The target is a HicB family antitoxin from a type II toxin-antitoxin system of Phyllobacterium, with the sequence: MATKHETLPRFEIRPLTEEEGSGYLVEFPDYPGCIADGETPEAALREGRDALKSYIETLKELGRAVPEVGEVYGGQWRQRVPRSLHAALARRADREGVSLNMLATALLAEGLGRKATSD

The starting design is a 92-residue minibinder: MSIRALIKAINRLIAQLFVYAKEVLPKRSESEDDKDFDENIEALIEGVKKLIYALRGLRKNGDSDDAEEALEELFKLIEEFLELIKELLEEQ

Structure prediction before any mutation:
């Protein structure tokens, strides 16, 4: 059966050096030790999904909660904002020719980026 | 056993260790043992990566010595992690 509604937790993919055997490595920082590899980024991620499924099935079999650190984030949440802020965002998005979602994403990323380099 | 199946089996073992350790650690105050736990987890993760590198090299070159060494090292790291968990449980 196809799983069209599955979300994937954050992951990191990197190319492997020739010394490391070439290909790609994927890991899930929120699931320590859940690591896989593949010949392409897509293949590595496919293997990572399979490894993660097996990892999570093991967690469920033991009757344990999924680790709180590194919760699965689907990239969606509901945010209430004042009507005036909503209108301002909508007007700016229209002026810039982007979706409201795209503008909000850019502004949030900019805000996070301002603090990332001061630590 | 294929490389893919071996890595999946190791991932499942690490999941079991992580769950088991979470039951031990949340019952304790912050201590130097928490730092030792984190260091052991990072060592396990690096051991798995080293094994993957060695297994991919084996596929390219046919030399199994690096893969055998990486596997032995990984099991040693698992054993050390189990010893830490056993020690923490005995303190209860």
């Amino acid at each position: 059966m196809a799983t069209k509604h599955e979300t994937l937790p954050r992951f990191e993919i990197r190319p492997l050096t020739e010394e490391e055997g070439s290909g790609y490595l994927v890991e899930f920082p929120d699931y320590p030790g859940c690591i896989a590899d593949g010949e392409t980024p897509e293949a590595a991620l496919r293997e990572g999904r399979d490894a993660l499924k097996s990892y999570i099935e093991t967690l469920k079999e033991l009757g344990r909660a999924v680790p709180e650190v590194g919760e699965v984030y689907g990239g969606q949440w509901r945010q209430r904002v004042p009507r005036s802020l909503h209108a301002a965002l909508a007007r700016r998005a229209d002026r810039e020719g982007v979706s409201l979602n795209m503008l909000a994403t850019a502004l949030l990323a900019e805000g996070l980026g301002r603090k990332a380099t001061s630590d | 056993m294929s490389i893919r199946a071996l890595i999946k089996a190791i991932n499942r073992l690490i999941a079991q260790l992580f769950v088991y350790a979470k039951e031990v650690l949340p019952k304790r105050s912050e201590s130097e043992d928490d730092k030792d736990f984190d260091e052991n987890i990072e060592a396990l993760i690096e051991g798995v990566k080293k094994l993957i590198y060695a297994l991919r090299g084996l596929r390219k070159n046919g030399d199994s010595d690096d893969a055998e060494e990486a596997l032995e090292e990984l099991f040693k790291l698992i054993e050390e992690f189990l010893e830490l968990i056993k020690e923490l449980l005995e303190e209860q």

Two binder helices form the interface. The first lies along a target helix that presents Asp50, Ser54, Tyr55 and Thr58. The second crosses a sheet, where hydrophobic Leu25 and Ile35 sit among the acidic Glu27 and Asp37. Below, residues spelled out in full are the binder's, and those in three-letter form are the target's. All structures and outcomes are model predictions, untested by experiment.

The first mutant changes arginine 12 to asparagine and lysine 49 to histidine. The arginine hydrogen-bonds to Ser54, while the lysine lies against Leu25 and Ile35 and pairs with Glu27. Predicted binding is reduced, and no reliable pose emerges. Shortening two basic side chains may be costly on this acidic surface.

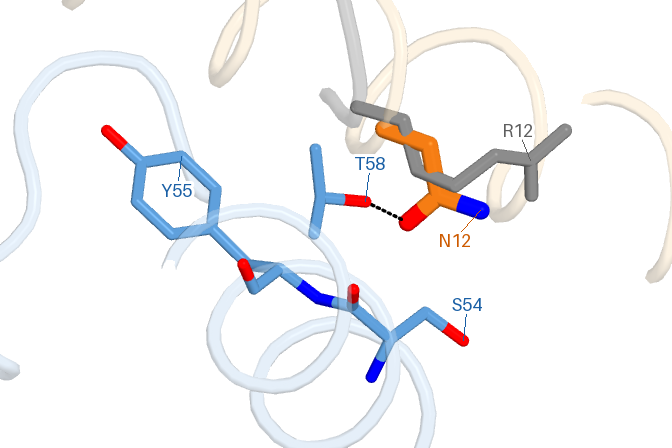
Arginine 12 to asparagine beside Ser54, Tyr55 and Thr58, with the old side chain gray, the new one orange and target residues blue. Dashes in these pictures mark polar contacts in a single prediction; the text counts only contacts that most of the models share.

The next mutant takes glutamate 23 to glutamine, lysine 49 to tyrosine and arginine 56 to glutamine. The glutamate has no lasting contact, the lysine pairs with Glu27, and the arginine bridges to Asp37 and Glu39 while hydrogen-bonding to the backbone of Gly21 and Ser22. The calculation disfavors the set and cannot place it with confidence, plausibly because neutral replacements cannot form those salt bridges.

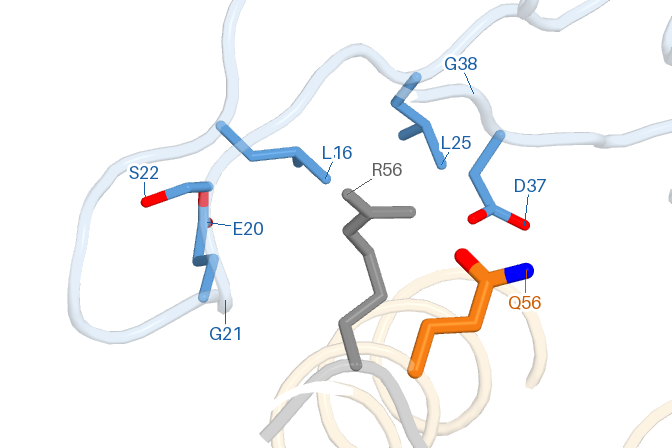
Arginine 56 to glutamine, overlaid near Gly21, Ser22 and Asp37.

Leucine 55 to lysine is paired with lysine 60 to histidine. The leucine makes no steady contact, and the lysine rests against Gly21. Predicted affinity rises, and this becomes the working design. In a shifted pose, lysine 55 forms a salt bridge with Asp37 and histidine 60 hydrogen-bonds to the Gly21 backbone. Either new polar contact could explain the gain.

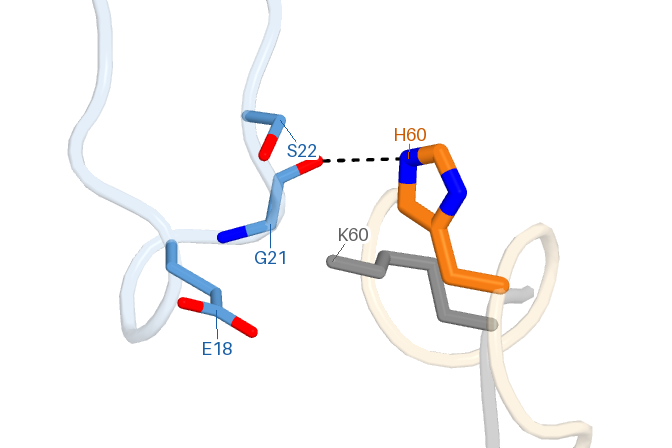
Lysine 60 to histidine near Glu18, Gly21 and Ser22.

On this background come arginine 12 to lysine, isoleucine 14 to leucine and isoleucine 45 to glutamine. The arginine now only grazes Ser54, isoleucine 14 has no regular partner, and isoleucine 45 sits against Pro32. The combination is expected to hurt. Glutamine 45 still meets Pro32, and the other two touch the target only lightly. A polar amide may suit the proline ring less well, but the contacts offer no clear explanation.

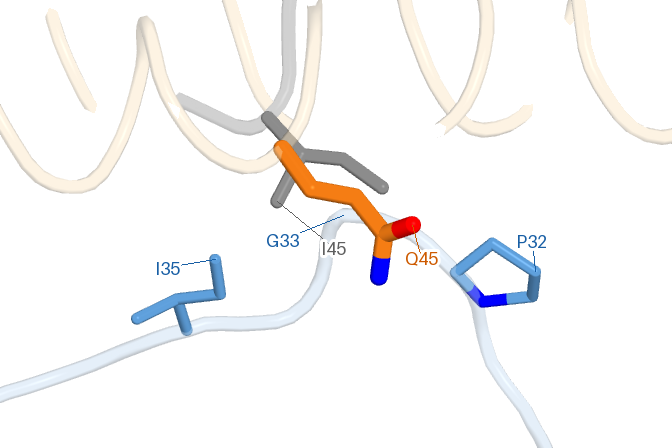
Isoleucine 45 to glutamine beside Pro32, Gly33 and Ile35.

Another mutant changes lysine 8 to methionine, alanine 15 to aspartate and valine 19 to threonine. The lysine brushes Glu47 and Asp50, while the alanine and valine lie against Tyr55 and Leu59, respectively. Predicted affinity falls sharply, leaving no dependable pose. Forcing a charge and a hydroxyl against hydrophobic residues is a likely cause.

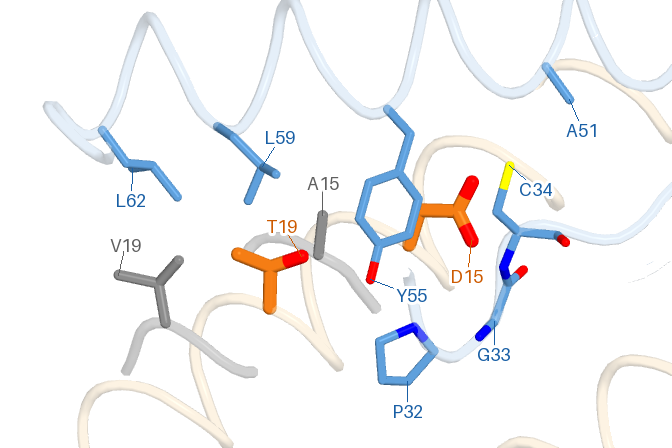
Valine 19 to threonine and alanine 15 to aspartate, overlaid near Ala51, Tyr55 and Leu59.

Isoleucine 14 to leucine, glutamate 23 to alanine and leucine 51 to isoleucine all concern residues without steady target contacts. Predicted binding is greatly improved, and all three enter the working design. The backbone of alanine 23 hydrogen-bonds to Arg64, asparagine 11 gains Ala36 and a hydrogen bond to Asp37, and arginine 12 settles against Asp50. Binder positions 14 and 51 still lack steady contacts, so the set may act indirectly by reseating the helices, with no single change isolated as the cause.

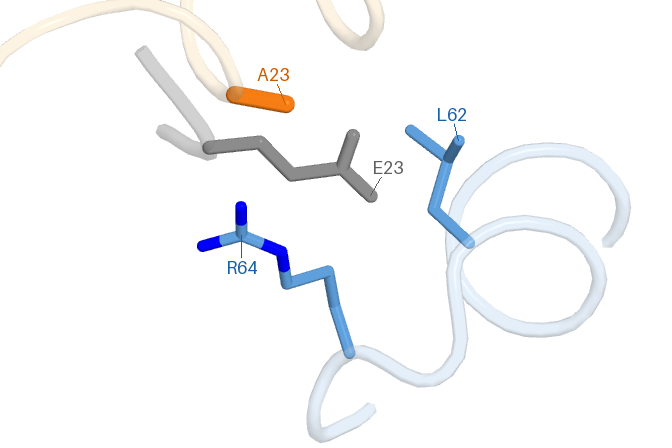
Glutamate 23 to alanine, overlaid near Leu62 and Arg64.

Next, serine 29 to alanine accompanies lysine 49 to arginine. The serine is in a loop with no steady target contact, and the lysine pairs with Glu27 and touches Ile35. The calculation strongly disfavors the pair. Arginine 49 keeps the salt bridge and meets Leu25, but the pose shifts. Asparagine 11 loses Ala36 and Asp37, and arginine 12 loses Asp50, which salt bridges gained by arginine 4 and lysine 8 apparently do not offset.

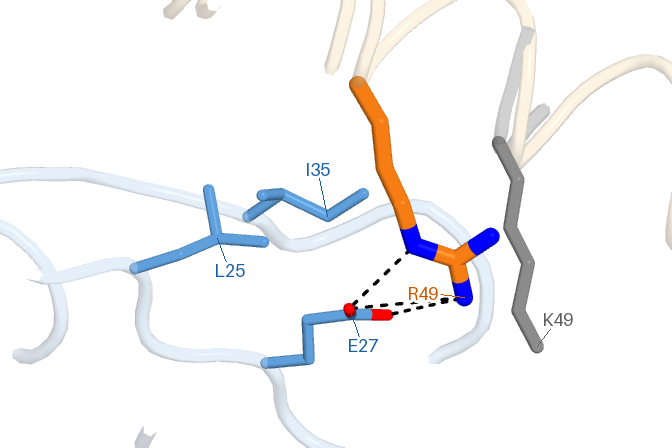
Lysine 49 to arginine, overlaid beside Leu25, Glu27 and Ile35.

Lysine 49 to arginine, again at the Glu27 contact, is then combined with arginine 4 to glutamate, at a position now without a steady partner. Predicted affinity drops steeply. The Glu27 bridge survives, but the binder moves and sheds the same contacts at its positions 11 and 12. That displacement may matter more than anything local to arginine 49.

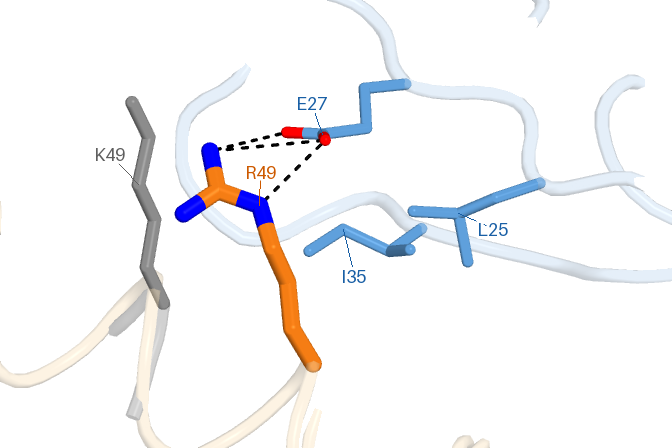
Lysine 49 to arginine, overlaid near Leu25, Glu27 and Ile35.

A further mutant joins lysine 49 to arginine with phenylalanine 18 to methionine, replacing a ring that contacts Pro32, Gly33 and Tyr55. Predicted binding is essentially unchanged, and the working design stays. Methionine retains Pro32 and Gly33, arginine retains Glu27, and the pose holds. Arginine 49 can therefore be accommodated, and is unlikely to explain the two preceding losses by itself.

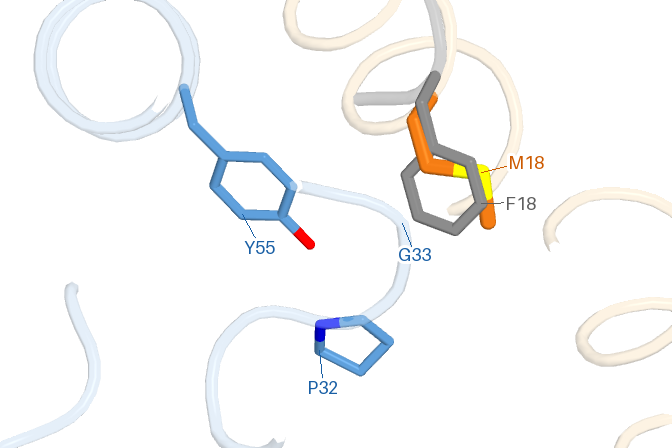
Phenylalanine 18 to methionine beside Pro32, Gly33 and Tyr55.

Arginine 12 to glutamine and arginine 56 to glutamate are tried together. The former arginine contacts Asp50 and Ser54, and the latter bridges to Asp37 and Glu39. The pair is expected to hurt badly. Glutamine 12 remains against its neighbors, but glutamate 56 brings a negative charge close to Asp37, and asparagine 11 loses its hydrogen bond there. Repulsion in place of attraction is the probable reason, although arginine 59 picks up a bridge to Asp37.

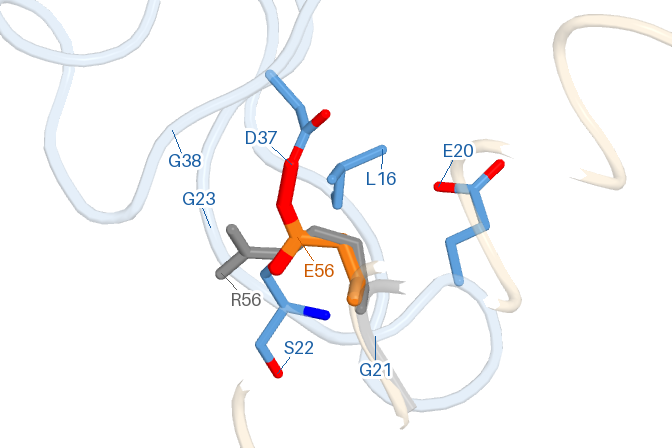
Arginine 56 to glutamate near Leu16, Gly21, Ser22 and Asp37.

The following mutant changes arginine 12 to lysine, at the Asp50 and Ser54 contact, and glycine 57 to tyrosine, where there is no steady partner. Predicted affinity holds level, and neither is kept. Lysine reproduces the arginine's contacts, including the backbone hydrogen bond with Ser54, suggesting that either long basic residue serves. The tyrosine merely skims Glu18, Glu19 and Gly21.

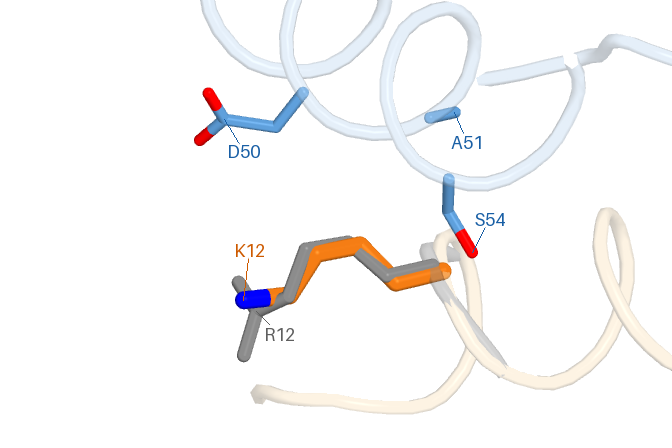
Arginine 12 to lysine beside Asp50, Ala51 and Ser54.

Phenylalanine 18 to methionine returns with isoleucine 45 to arginine and isoleucine 52 to alanine. The phenylalanine and, more lightly, isoleucine 45 meet the Pro32 loop, while isoleucine 52 covers Leu25, Ile35 and Asp37. Predicted binding is much reduced. Arginine 45 reaches Glu27, but methionine keeps only Gly33, alanine scarcely reaches the sheet, and asparagine 11 loses Ala36 and Asp37. A new salt bridge seems a poor trade for this hydrophobic packing.

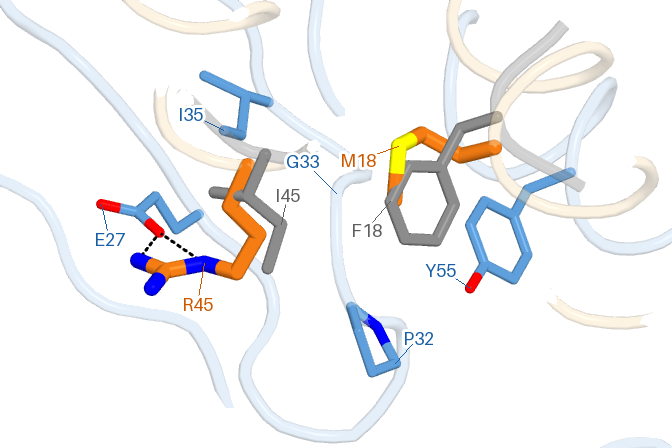
Phenylalanine 18 to methionine and isoleucine 45 to arginine near Glu27, Pro32 and Gly33.

Asparagine 11 to histidine, glutamine 16 to alanine and tyrosine 53 to phenylalanine come next. The asparagine hydrogen-bonds to Asp37, the glutamine touches Thr58, and the tyrosine hydrogen-bonds to Arg14 and Glu20. Predicted affinity falls a long way. In a shifted pose, histidine bonds to the Ile35 backbone instead, alanine hardly reaches Thr58, and phenylalanine lies against Leu16 and Glu20 without hydrogen bonds. Arginine 12 also leaves Asp50, so a displaced first helix may be responsible.

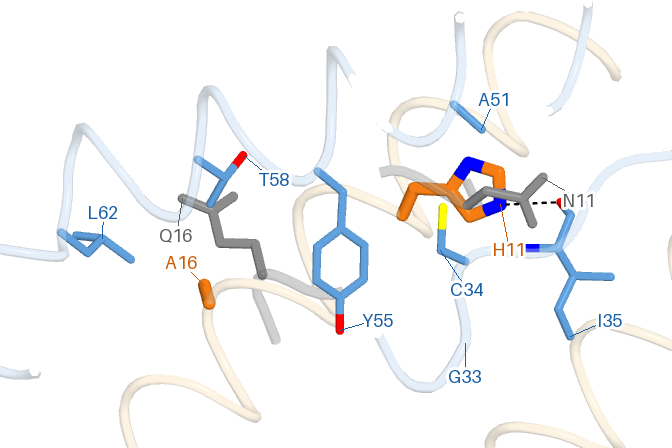
Asparagine 11 to histidine and glutamine 16 to alanine, overlaid near Ile35, Ala51 and Thr58.

Phenylalanine 18 to methionine, at the contact with Pro32, Gly33 and Tyr55, is now paired with glycine 57 to tyrosine, at a position without a partner. The calculation has no real preference, and the working design is retained. Methionine again holds Pro32 and Gly33, while tyrosine finds no steady contact. A flexible hydrophobic chain appears able to stand in for the ring.

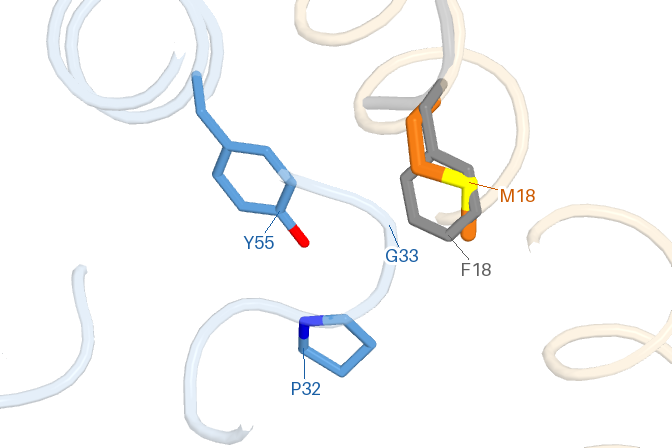
Phenylalanine 18 to methionine near Pro32, Gly33 and Tyr55.

Tyrosine 53 to glutamate and arginine 56 to asparagine alter the residues that bond to Arg14 and Glu20 and to Asp37 and Glu39, respectively. The mutant is heavily disfavored by the calculation, and its placement is uncertain. Adding an acid near Glu20 while removing a base probably sets the binder against the target's negative charge.

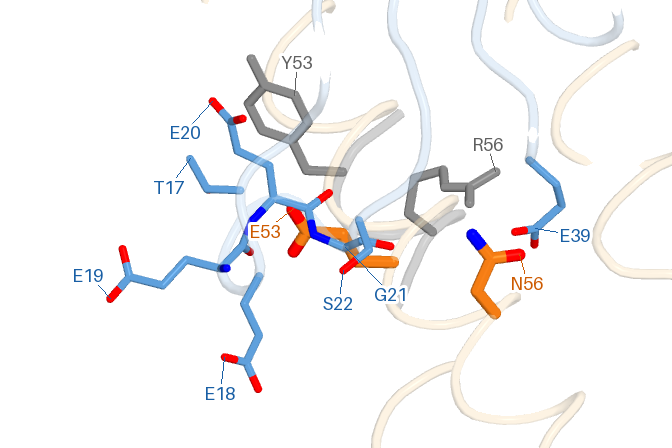
Arginine 56 to asparagine and tyrosine 53 to glutamate, overlaid near Glu20, Gly21 and Glu39.

The next set is phenylalanine 18 to leucine, tyrosine 53 to leucine and lysine 55 to valine. These residues engage the Pro32 loop and Tyr55, Arg14 and Glu20, and Asp37, respectively. Predicted binding is severely reduced. Leucine 18 keeps only Pro32, leucine 53 meets Leu16, Glu20 and Leu25, and valine 55 has no steady contact. The pose shifts and asparagine 11 also leaves Asp37, so weaker anchoring at that aspartate is a plausible contributor.

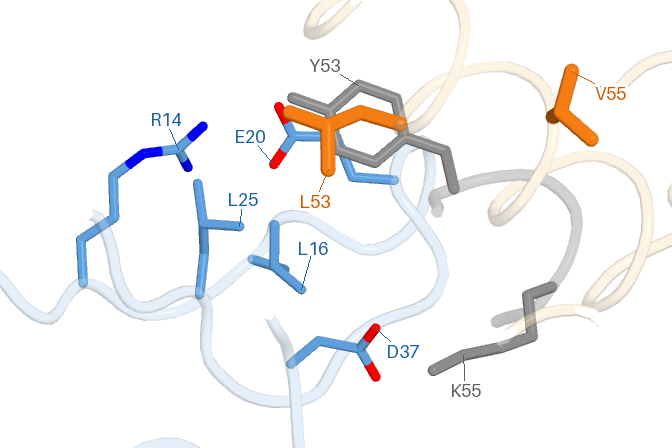
Tyrosine 53 to leucine and lysine 55 to valine near Arg14, Glu20 and Asp37.

Lysine 49 to arginine, at the Glu27 bridge, is combined with tyrosine 53 to isoleucine, at the hydrogen bonds to Arg14 and Glu20. Predicted affinity is about the same, and neither is carried forward. Arginine keeps the bridge, and isoleucine nestles against Leu16, Glu20 and Leu25. The tyrosine's hydrogen bonds thus seem dispensable here, which points toward the accompanying changes in the earlier phenylalanine 53 and leucine 53 mutants.

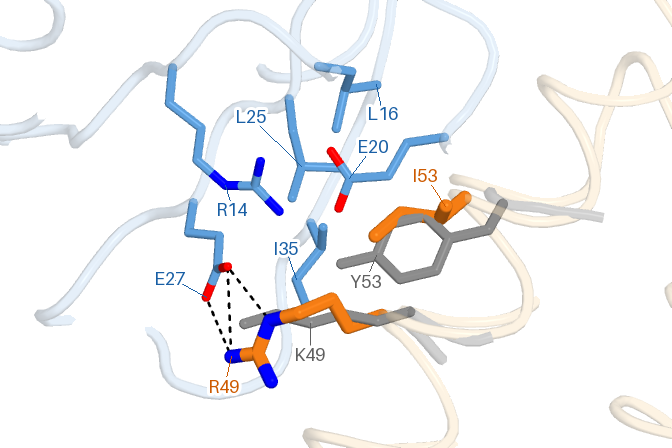
Tyrosine 53 to isoleucine and lysine 49 to arginine near Leu16, Glu20, Leu25 and Glu27.

Another mutant takes alanine 15 to isoleucine, alanine 23 to methionine and tyrosine 53 to arginine. Alanine 15 fits against Ala51 and Tyr55, alanine 23 bonds to Arg64 through its backbone, and the tyrosine bonds to Arg14 and Glu20. The set is expected to hurt considerably and yields no convincing pose. Crowding at binder position 15 would fit the earlier aspartate result, though the other changes may contribute.

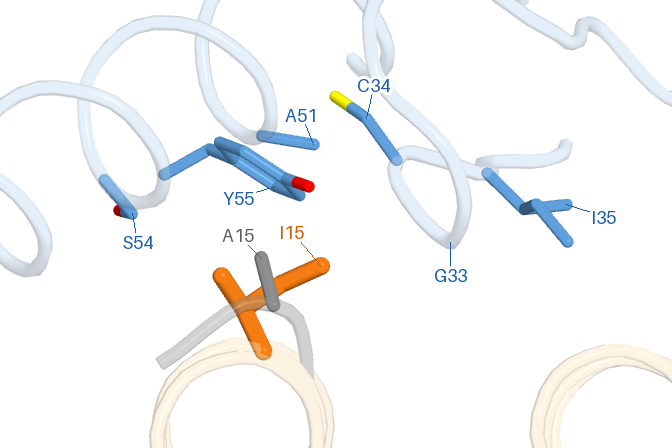
Alanine 15 to isoleucine, overlaid near Ala51, Ser54 and Tyr55.

Lysine 22 to leucine is tried with glycine 57 to tyrosine. The lysine only brushes Pro32, and the glycine has no steady partner. Predicted binding is practically unchanged, so neither is adopted. Leucine grazes Tyr55 and Arg64, and tyrosine grazes Gly21, suggesting that both positions are too peripheral to add much.

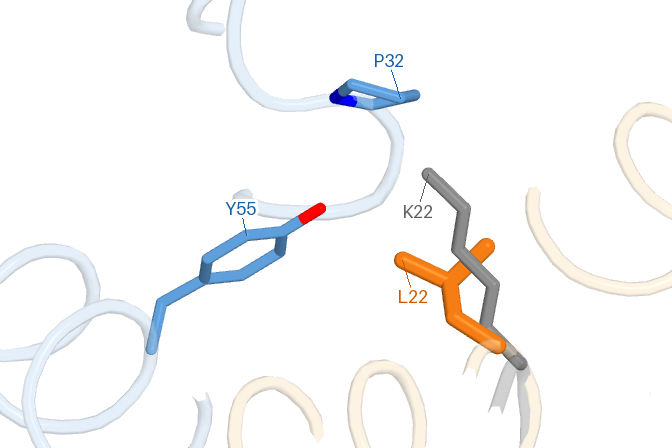
Lysine 22 to leucine near Pro32 and Tyr55.

The best design overall carries isoleucine 14 to leucine, glutamate 23 to alanine, leucine 51 to isoleucine, leucine 55 to lysine and lysine 60 to histidine. Its interface is modelled with confidence, and its predicted binding is far better than that of the start. Its sequence is: MSIRALIKAINRLLAQLFVYAKAVLPKRSESEDDKDFDENIEALIEGVKKIIYAKRGLRHNGDSDDAEEALEELFKLIEEFLELIKELLEEQ

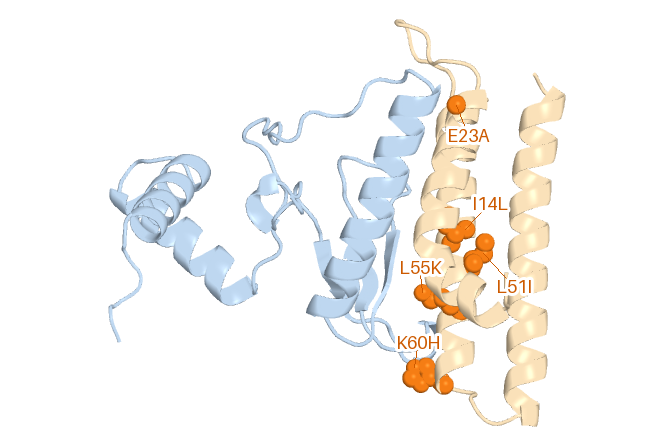
The final complex, with the target pale blue, the binder pale orange and side chains that differ from the start as orange spheres.

The predictions favor a binder with a hydrophobic center and basic residues facing the target's acids, although changes made in groups leave individual roles inferred. On the second helix, lysine 55, arginine 56 and arginine 59 serve Asp37 and Glu39, and position 49 takes lysine or arginine for Glu27. Valine 48 and isoleucine 52 cover Ile35, while position 53 accepts tyrosine or isoleucine.

On the first helix, the calculations favor asparagine 11 bonded to Asp37, a long basic residue at 12, a small alanine at 15, and phenylalanine or methionine at 18. Valine 19 and tyrosine 20 lie along the target helix, and alanine 23 offers its backbone to Arg64. They disfavor mutants that remove or reverse the charge at 56, put charged residues at 53, enlarge 15, shrink 52 or make 19 and 45 polar, as well as those that pull asparagine 11 away from Asp37.